# Antibody substitutions against an EscN/YscN/HrcN family ATPase

The target comes from a betaproteobacterial type III secretion ATPase of the EscN/YscN/HrcN family. Its site consists of short strands and adjoining loops, mixing small polar, aliphatic and charged side chains.

Target sequence: MSNLLSDFLSLLPGDPLLVGEVSSIADEIRIVTLPDGSTITAKGVAGVGQKVFVRGGVIHGIAPTLPIVEILV

Starting antibody Fv: VH: EVKLEESGGGLVQPGGSMKLSCVASGFTSSNIRMNWVRQSPEKGLEWVAEIIDDENKGVTYYAESVKGRFTISSDKSKRSVYLQMNNLRAEDTGIYFCSLHLGFIDYWGQGTLVTVSS VL: QAVVTQESALTTSPGETVTLTCRSSTGAVTTDNGANWVQEKPDHLFTGLIGGTTRRGPGVPARFSGSLIGDKAALTITGAQTDDEAIYFCALRYSKYWVFGGGTKLTVL

Here is the predicted structure of the unmutated complex.
Amino acid sequence: MSNLLSDFLSLLPGDPLLVGEVSSIADEIRIVTLPDGSTITAKGVAGVGQKVFVRGGVIHGIAPTLPIVEILV
Amino acid sequence: EVKLEESGGGLVQPGGSMKLSCVASGFTSSNIRMNWVRQSPEKGLEWVAEIIDDENKGVTYYAESVKGRFTISSDKSKRSVYLQMNNLRAEDTGIYFCSLHLGFIDYWGQGTLVTVSS
Amino acid sequence: QAVVTQESALTTSPGETVTLTCRSSTGAVTTDNGANWVQEKPDHLFTGLIGGTTRRGPGVPARFSGSLIGDKAALTITGAQTDDEAIYFCALRYSKYWVFGGGTKLTVL
């Protein structure tokens, strides 16, 4: 159930846009925890506790600085 | 329920080698971020090694005290992490735990004892 | 290498609020140090409580909270219980490595 939006986004062309929270930093790598509790890695600048948008292993923005990207995509 | 189990510990002479294993279950993430941590009476808890094994081909980090002697590796299909320990020294004696970062916290196993003694 | 310092022992009573601290030798602890708090009970039973400075793990009682207080990371137990008697370790991330503190033995009398 919690993955309904992510299932929809996975049908779009290219890598899916994911949303999660930075749970830790390892050198240049950010560990990002998704809403379902799983984790992914991403490169980019973000602090622990910040919500981020990730595509293709790269941080593309800090939520909430991006207006409702999950809804518009 | 997340569950971790270490194995492979035992008695070894200085200069010897040993391989520890950790198997993790009870979660669905395909990515592995795991650590080895050891506990001894002299030094308390000491972080040993980390592997972050995802699409970025397994980044590893090591404590300075074990660099060049220990190698961490993983097998994602078995949800397992290994610690190859070479050229062991008395100060490597301790209880070795694996831990898994999942969500926001680390989950710990029960530990396996490594004794390095003449 | 950085040194992480904790109180060696603290004593509290059931129902009291107690705060354990975690200091970095390199300066103020920030959220990027991703403070982790781990509870040890006999025999070598480790349970992760807090990660990312403030985030409680699933099933961890709400009386445990993590924060930054001044230049330190802190674990606060609001309304301590007798079964909270344990050793509590913090760990801080420094780019490519982790450092554990020496642990705080919490006694609940």
């Amino acid at each position: 159930m919690s993955n309904l939006l992510s299932d929809f986004l996975s049908l779009l062309p290219g890598d899916p846009l994911l949303v999660g929270e930075v749970s830790s930093i390892a050198d240049e790598i950010r560990i990002v925890t998704l809403p379902d509790g799983s984790t992914i890695t991403a490169k980019g600048v973000a602090g622990v506790g910040q919500k981020v948008f990730v595509r293709g292993g790269v941080i593309h923005g800090i939520a909430p600085t991006l207006p409702i990207v999950e809804i518009l995509v | 329920e997340v569950k971790l189990e270490e194995s492979g510990g035992g008695l070894v002479q200085p200069g010897g080698s040993m391989k520890l294993s950790c198997v993790a279950s009870g979660f669905t993430s395909s990515n592995i971020r795991m650590n080895w941590v050891r506990q001894s009476p002299e030094k308390g808890l000491e972080w040993v090694a980390e592997i972050i094994d995802d699409e970025n081909k397994g980044v590893t980090y090591y404590a300075e005290s074990v660099k060049g002697r220990f190698t961490i590796s993983s097998d994602k299909s078995k949800r397992s992490v290994y610690l190859q320990m070479n050229n062991l020294r008395a100060e490597d004696t301790g209880i070795y735990f694996c831990s898994l970062h999942l969500g926001f916290i680390d989950y710990w196993g029960q530990g396996t004892l490594v004794t390095v003694s003449s | 290498q950085a040194v992480v310092t904790q109180e060696s022992a603290l004593t509290t009573s059931p129902g009291e609020t107690v705060t354990l601290t975690c200091r970095s030798s390199t300066g103020a602890v920030t959220t990027d140090n991703g403070a982790n708090w781990v509870q040890e009970k006999p025999d070598h039973l480790f349970t992760g409580l807090i990660g990312g400075t403030t985030r409680r793990g699933p099933g961890v009682p709400a009386r445990f909270s993590g924060s930054l207080i001044g230049d330190k990371a802190a674990l606060t137990i609001t309304g301590a219980q007798t079964d909270d008697e344990a050793i509590y370790f913090c760990a801080l991330r420094y780019s490519k490595y982790w450092v554990f503190g020496g642990g705080t033995k919490l006694t609940v009398l």

Numbering is sequential along each chain. All structures and effects on binding here come from computation, not experiment.

## Round 1

Is modelled binding enhanced by heavy Gly103→Arg?

Prediction: Yes, enhanced. This CDR-H3 position keeps its backbone hydrogen bond with target Gly37 and now also packs against it. The added surface may outweigh the lost bond to target Thr33 and some lost packing elsewhere. Arg103 is carried forward.

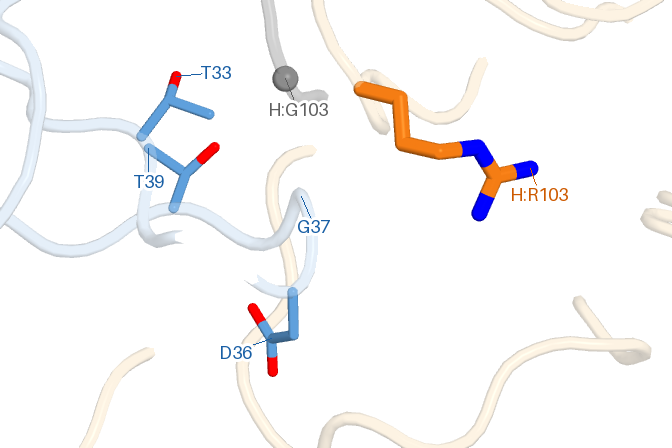
Heavy Gly103→Arg near target Thr33 and Gly37, with the old side chain gray, the new one orange and target residues blue. Here and below, any dashes link polar atoms that lie close in one sampled model; the text goes by what most predictions agree on, which may be fewer bonds.

## Round 2

A variant must at least equal the best design so far. Does heavy Asp54→Tyr with Val59→Phe clear that bar?

Prediction: No, it falls far short, and cannot be reliably placed on the target. In CDR-H2, Asp54 had hydrogen-bonded to the backbone and side chain of target Thr41, while Val59 lay against target Ile29. Aromatic rings may crowd these spots.

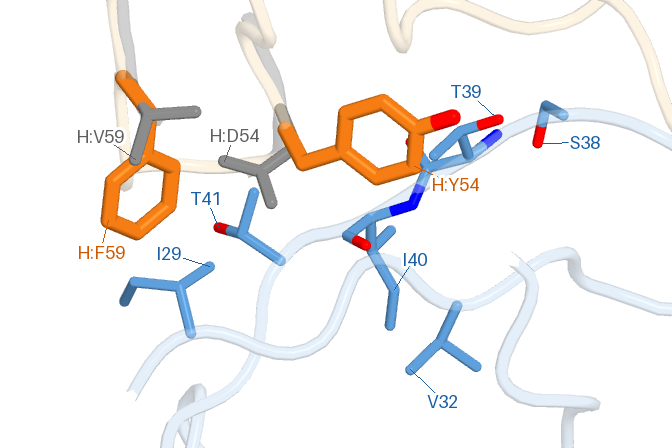
Heavy Asp54→Tyr and Val59→Phe, laid onto the earlier pose near target Ile29, Ile40 and Thr41.

## Round 3

True or false: heavy Asn56→Tyr and Leu102→Asn with light Thr31→Phe and Ser95→Arg change modelled binding very little.

Prediction: False; binding deteriorates. Light Arg95 gains a salt bridge to target Asp27, but heavy Asn102 gives up leucine's packing on target Gly37, and both new rings only graze the target. The lost packing is one plausible cost.

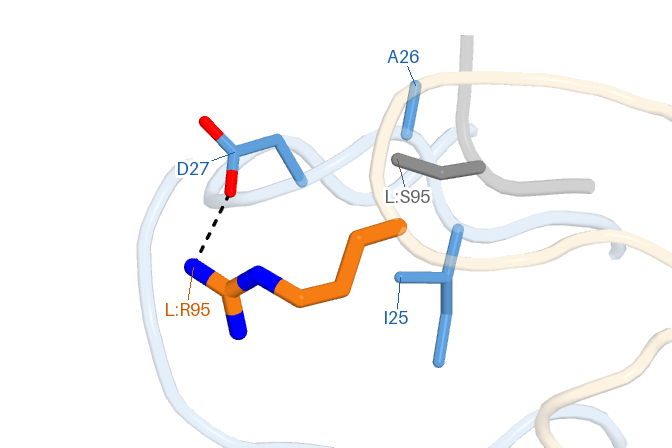
Light Ser95→Arg beside target Ala26 and Asp27.

## Round 4

Indicate whether heavy Arg33→Ile and Asp54→Pro with light Arg93→Ala and Ser95→Gly raise, lower or preserve computed binding.

Prediction: They lower it sharply, leaving no trustworthy pose. The replaced heavy residues had hydrogen-bonded to target Ser24 and Thr41, while the light ones had packed against Ser24 and bonded to Asp27. None of the new side chains can hydrogen-bond, which may explain the collapse.

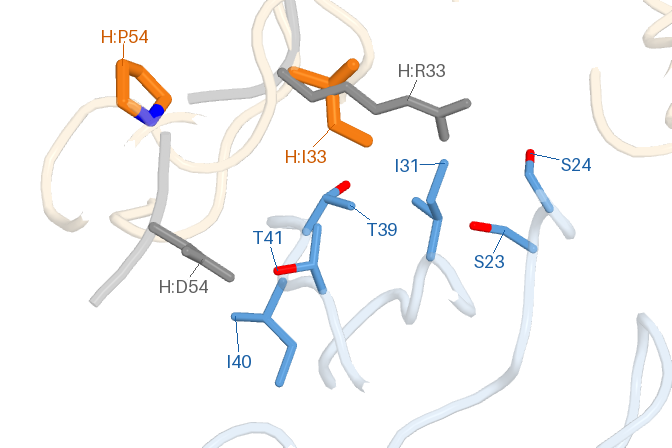
Heavy Arg33→Ile and Asp54→Pro, laid onto the earlier pose near target Ser24, Ile31 and Thr41.

## Round 5

If built, would heavy Arg33→Leu and Gly58→Ala with light Arg55→Phe and Arg93→Gln beat the best design so far?

Prediction: Probably not; it would fall well short, and its placement is uncertain. Phenylalanine cannot reproduce light Arg55's salt bridge to target Glu21, and the other replaced arginines both contacted target Ser24. Heavy Gly58 only brushed the target. No single culprit can be identified.

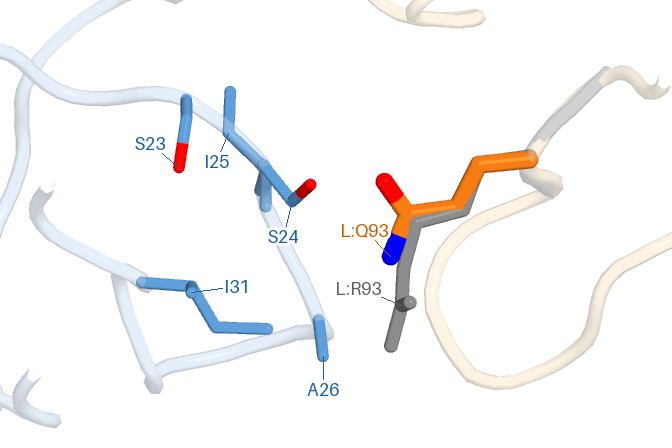
Light Arg93→Gln, laid onto the earlier pose near target Ser24, Ile25 and Ala26.

## Round 6

If we make heavy Leu102→Gly and light Ser95→Pro, do we lose predicted affinity?

Prediction: Yes, it falls steeply. Heavy Gly102 loses touch with the target, and neighbouring Arg103 loses its backbone bond to target Gly37, suggesting that leucine steadies the loop. Light Pro95 keeps a backbone bond with target Asp27 but lacks serine's hydroxyl.

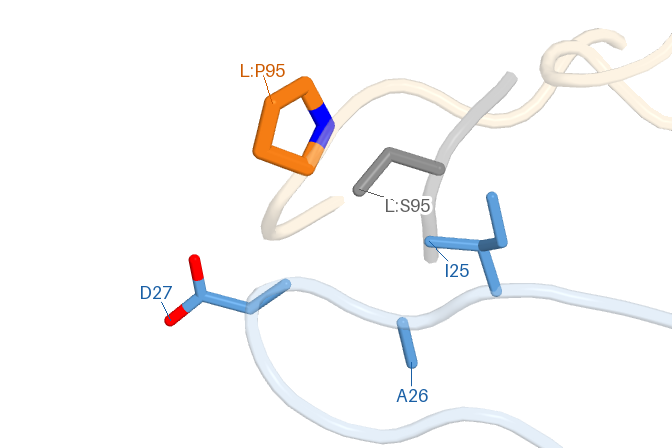
Light Ser95→Pro beside target Ala26 and Asp27.

## Round 7

Is modelled binding enhanced by heavy Phe104→Leu with light Lys96→His?

Prediction: No, diminished. The CDR-H3 phenylalanine covered target Glu21, Ser23 and Thr33, whereas the smaller leucine packs only against Ser23. Light His96 forfeits lysine's salt bridge and packing with target Asp27. New hydrogen bonds from CDR-H1 apparently do not compensate.

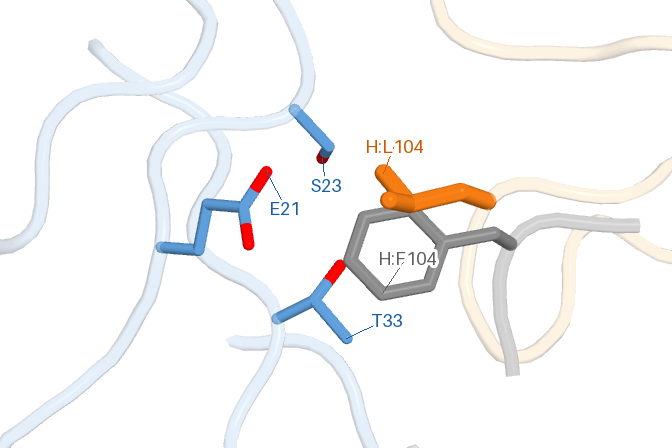
Heavy Phe104→Leu beside target Glu21, Ser23 and Thr33.

## Round 8

Do heavy Arg33→Phe and Lys57→Ala with light Asn33→His and Lys96→Leu at least equal the best design so far?

Prediction: Yes, they surpass it. Heavy Phe33 gives up the bond to target Ser24 but extends its packing from Ile31 and Thr39 to Ile40 and Thr41. Heavy Ala57 newly meets target Thr41, while light position 33 still makes no lasting contact. Light Leu96 rests against target Asp27 without the salt bridge, which thus seems dispensable. Broader packing may explain the gain, and all four substitutions are carried forward.

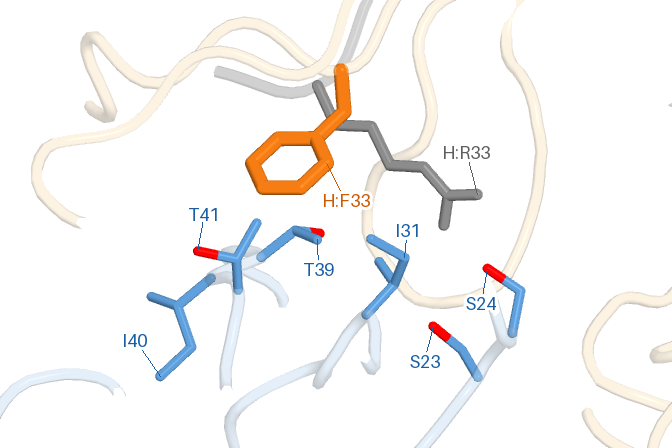
Heavy Arg33→Phe beside target Ile31, Thr39, Ile40 and Thr41.

## Round 9

True or false: heavy Phe33→His with light Gly52→Ala changes modelled binding very little.

Prediction: False; binding improves. Heavy His33 trades broad packing for a hydrogen bond to target Thr39, and heavy Ser29 gains one to target Ser38. A small polar ring plausibly suits this hydroxyl-rich strand. Light position 52, in CDR-L2, only skims target Ser23 and Val48 before and after. Credit cannot be divided, and both substitutions are kept.

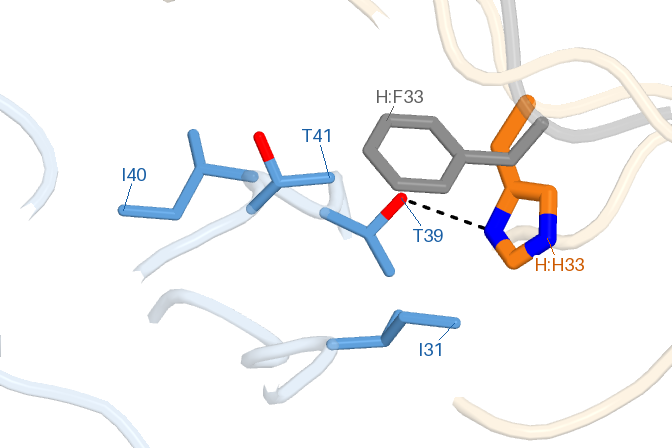
Heavy Phe33→His beside target Ile31, Thr39 and Thr41.

## Round 10

Indicate whether heavy Leu102→Lys and Phe104→Tyr with light Arg55→His and Leu96→Lys raise, lower or preserve computed binding.

Prediction: They lower it. Heavy Tyr104 retains the ring's packing and adds a hydrogen bond to target Glu21, but light His55 reduces the salt bridge there to a hydrogen bond. Heavy Lys102 loses leucine's close fit against target Gly37 and Ser38, a possible cost. Light position 96 shifts its packing from target Ala26 to Asp27.

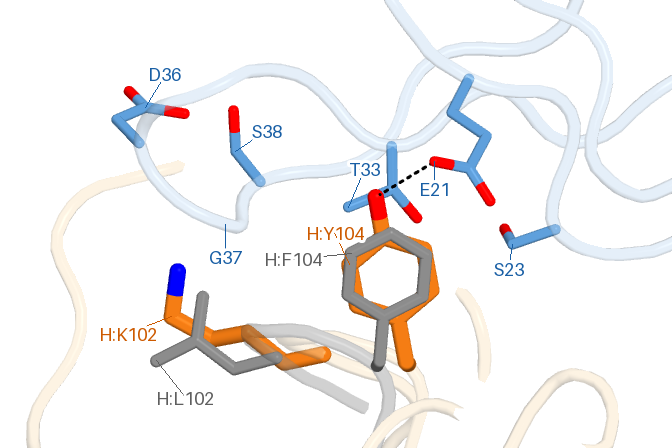
Heavy Phe104→Tyr and Leu102→Lys near target Glu21, Thr33, Gly37 and Ser38.

## Round 11

If built, would heavy Leu102→Lys alone beat the best design so far?

Prediction: Probably not; it would trail by a wide margin. Lysine packs against target Gly37 but no longer Ser38, and heavy Ser29 and His33 lose their hydrogen bonds. Leucine's branched, nonpolar shape seems to seat this part of the interface. The other substitutions in round 10 may have softened the damage.

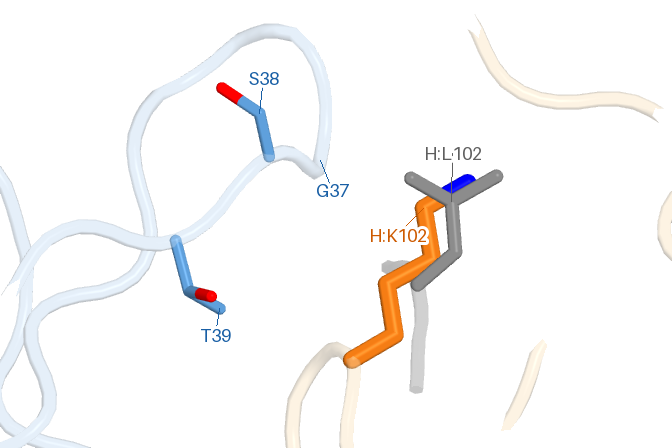
Heavy Leu102→Lys beside target Gly37, Ser38 and Thr39.

## Round 12

If we make heavy Asn31→Gln and Ile52→Ser, do we lose predicted affinity?

Prediction: Yes, it falls. The longer Gln31 leans on target Ile40 instead of bonding to the Thr39 backbone. Ser52 appears too small to replace isoleucine's packing against target Ile31 and Thr41. Either loss could matter.

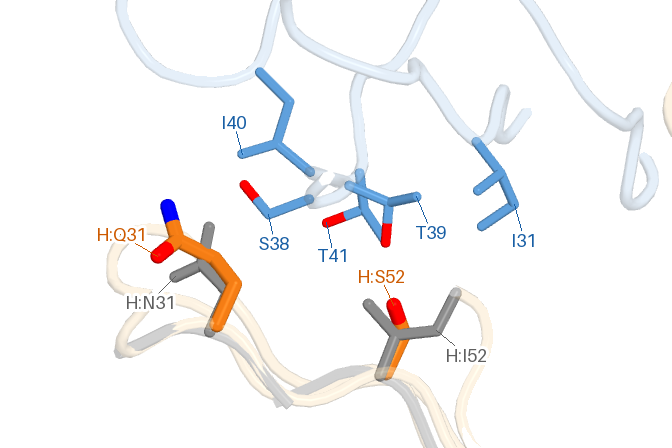
Heavy Asn31→Gln and Ile52→Ser near target Ile31, Thr39, Ile40 and Thr41.

## Round 13

Is modelled binding enhanced by heavy Arg103→Gln?

Prediction: No, essentially unaltered. Glutamine keeps both the backbone bond and the packing with target Gly37. The gain in round 1 therefore probably reflects having a side chain here more than having a positive charge. Arg103 stays.

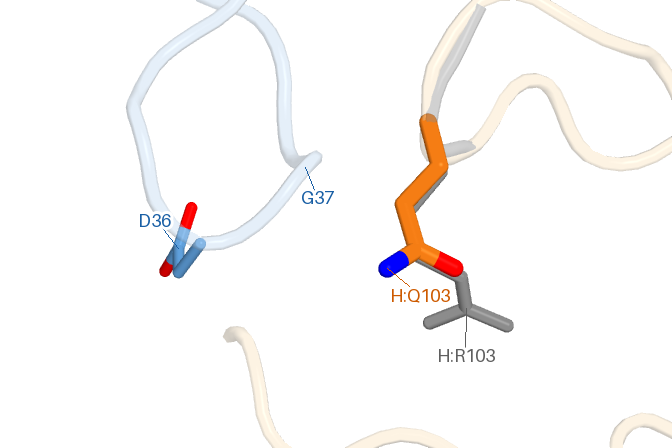
Heavy Arg103→Gln beside target Asp36 and Gly37.

## Round 14

Do heavy His33→Phe and Asn56→Arg with light His33→Asn and Ala52→Gly at least equal the best design so far?

Prediction: No, they fall far short. Heavy Phe33 regains broad packing but loses the bond to target Thr39. Heavy Arg56 exchanges a bond to the target's Thr41 backbone for a salt bridge with Asp15. The light substitutions leave their own contacts unchanged, though they could still contribute.

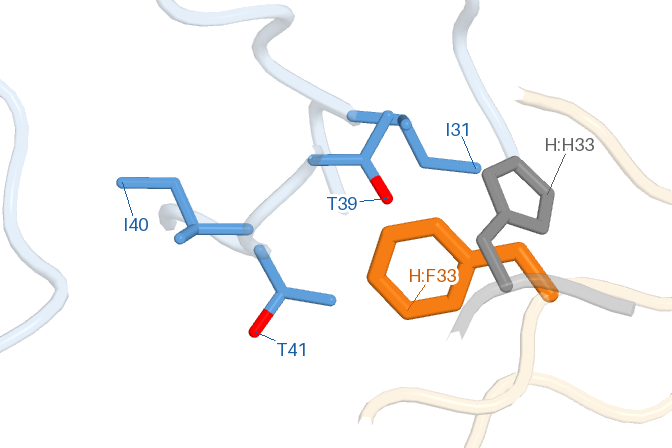
Heavy His33→Phe beside target Ile31, Thr39, Ile40 and Thr41.

## Round 15

True or false: light His33→Gln with Ala52→Gly changes modelled binding very little.

Prediction: False; binding deteriorates greatly. Their own contacts do not explain this, since position 33 stays clear of the target and position 52 still only skims it. Light Arg93 does lose its bond to the target's Ile25 backbone, so one or both positions may help shape the light-chain loops.

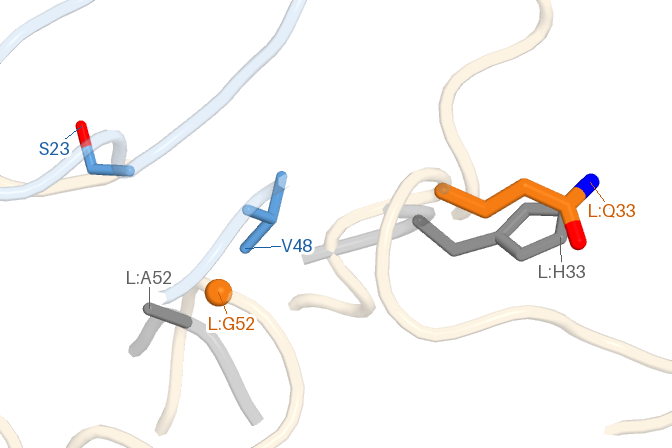
Light Ala52→Gly and His33→Gln near target Ser23 and Val48.

## Round 16

Indicate whether heavy His33→Tyr with light Asp32→Ser raises, lowers or preserves computed binding.

Prediction: It lowers it considerably. Heavy Tyr33 lies against target Ile31 without bonding to Thr39. In CDR-L1, the shorter Ser32 loses aspartate's packing on target Ile25 and its bond to the Val48 backbone. Both chains give up an anchor, so either substitution could be responsible.

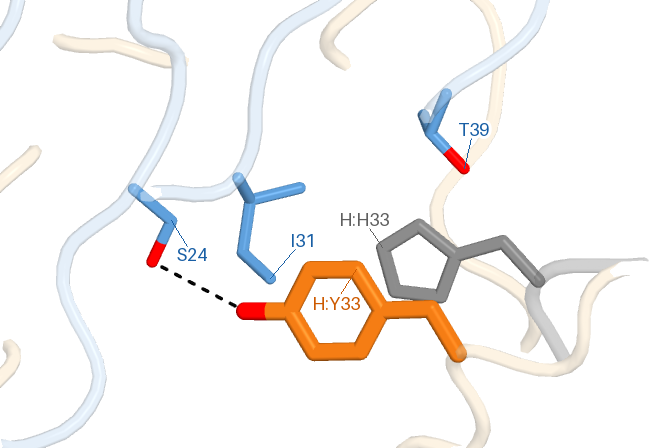
Heavy His33→Tyr beside target Ser24, Ile31 and Thr39.

## What the predictions favor

The best design overall comes from round 9 and is predicted to bind far better than the start, with a confidently modelled interface. It carries heavy His33, Ala57 and Arg103 with light His33, Ala52 and Leu96.

Final design: VH: EVKLEESGGGLVQPGGSMKLSCVASGFTSSNIHMNWVRQSPEKGLEWVAEIIDDENAGVTYYAESVKGRFTISSDKSKRSVYLQMNNLRAEDTGIYFCSLHLRFIDYWGQGTLVTVSS VL: QAVVTQESALTTSPGETVTLTCRSSTGAVTTDHGANWVQEKPDHLFTGLIGATTRRGPGVPARFSGSLIGDKAALTITGAQTDDEAIYFCALRYSLYWVFGGGTKLTVL

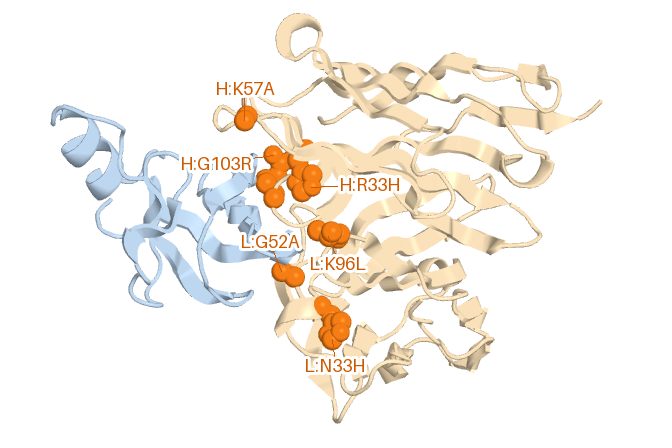
The final complex, with the target pale blue, the binder pale orange and side chains that differ from the start as orange spheres.

Along target Ser38 to Thr41, the predictions favor compact hydrogen-bonding side chains, as in heavy Ser29, Asn31, His33, Asp54 and Asn56, with heavy Ile52 packing against target Ile31 and Thr41. CDR-H3 does best with leucine at 102, arginine or glutamine at 103 against target Gly37, and an aromatic ring at 104 over target Glu21, Ser23 and Thr33.

On the light chain, the favored design pairs Arg55 with target Glu21 and bonds Asp32, Arg93 and Ser95 to the target backbone at Val48, Ile25 and Asp27, respectively. Light His33 and Ala52 are worth keeping together despite their minimal contact.

The clearest thing to avoid is replacing heavy Leu102, although only lysine is tested alone there. Evidence from combined substitutions also argues against bulky residues in CDR-H2 and against trading existing hydrogen bonds for new salt bridges.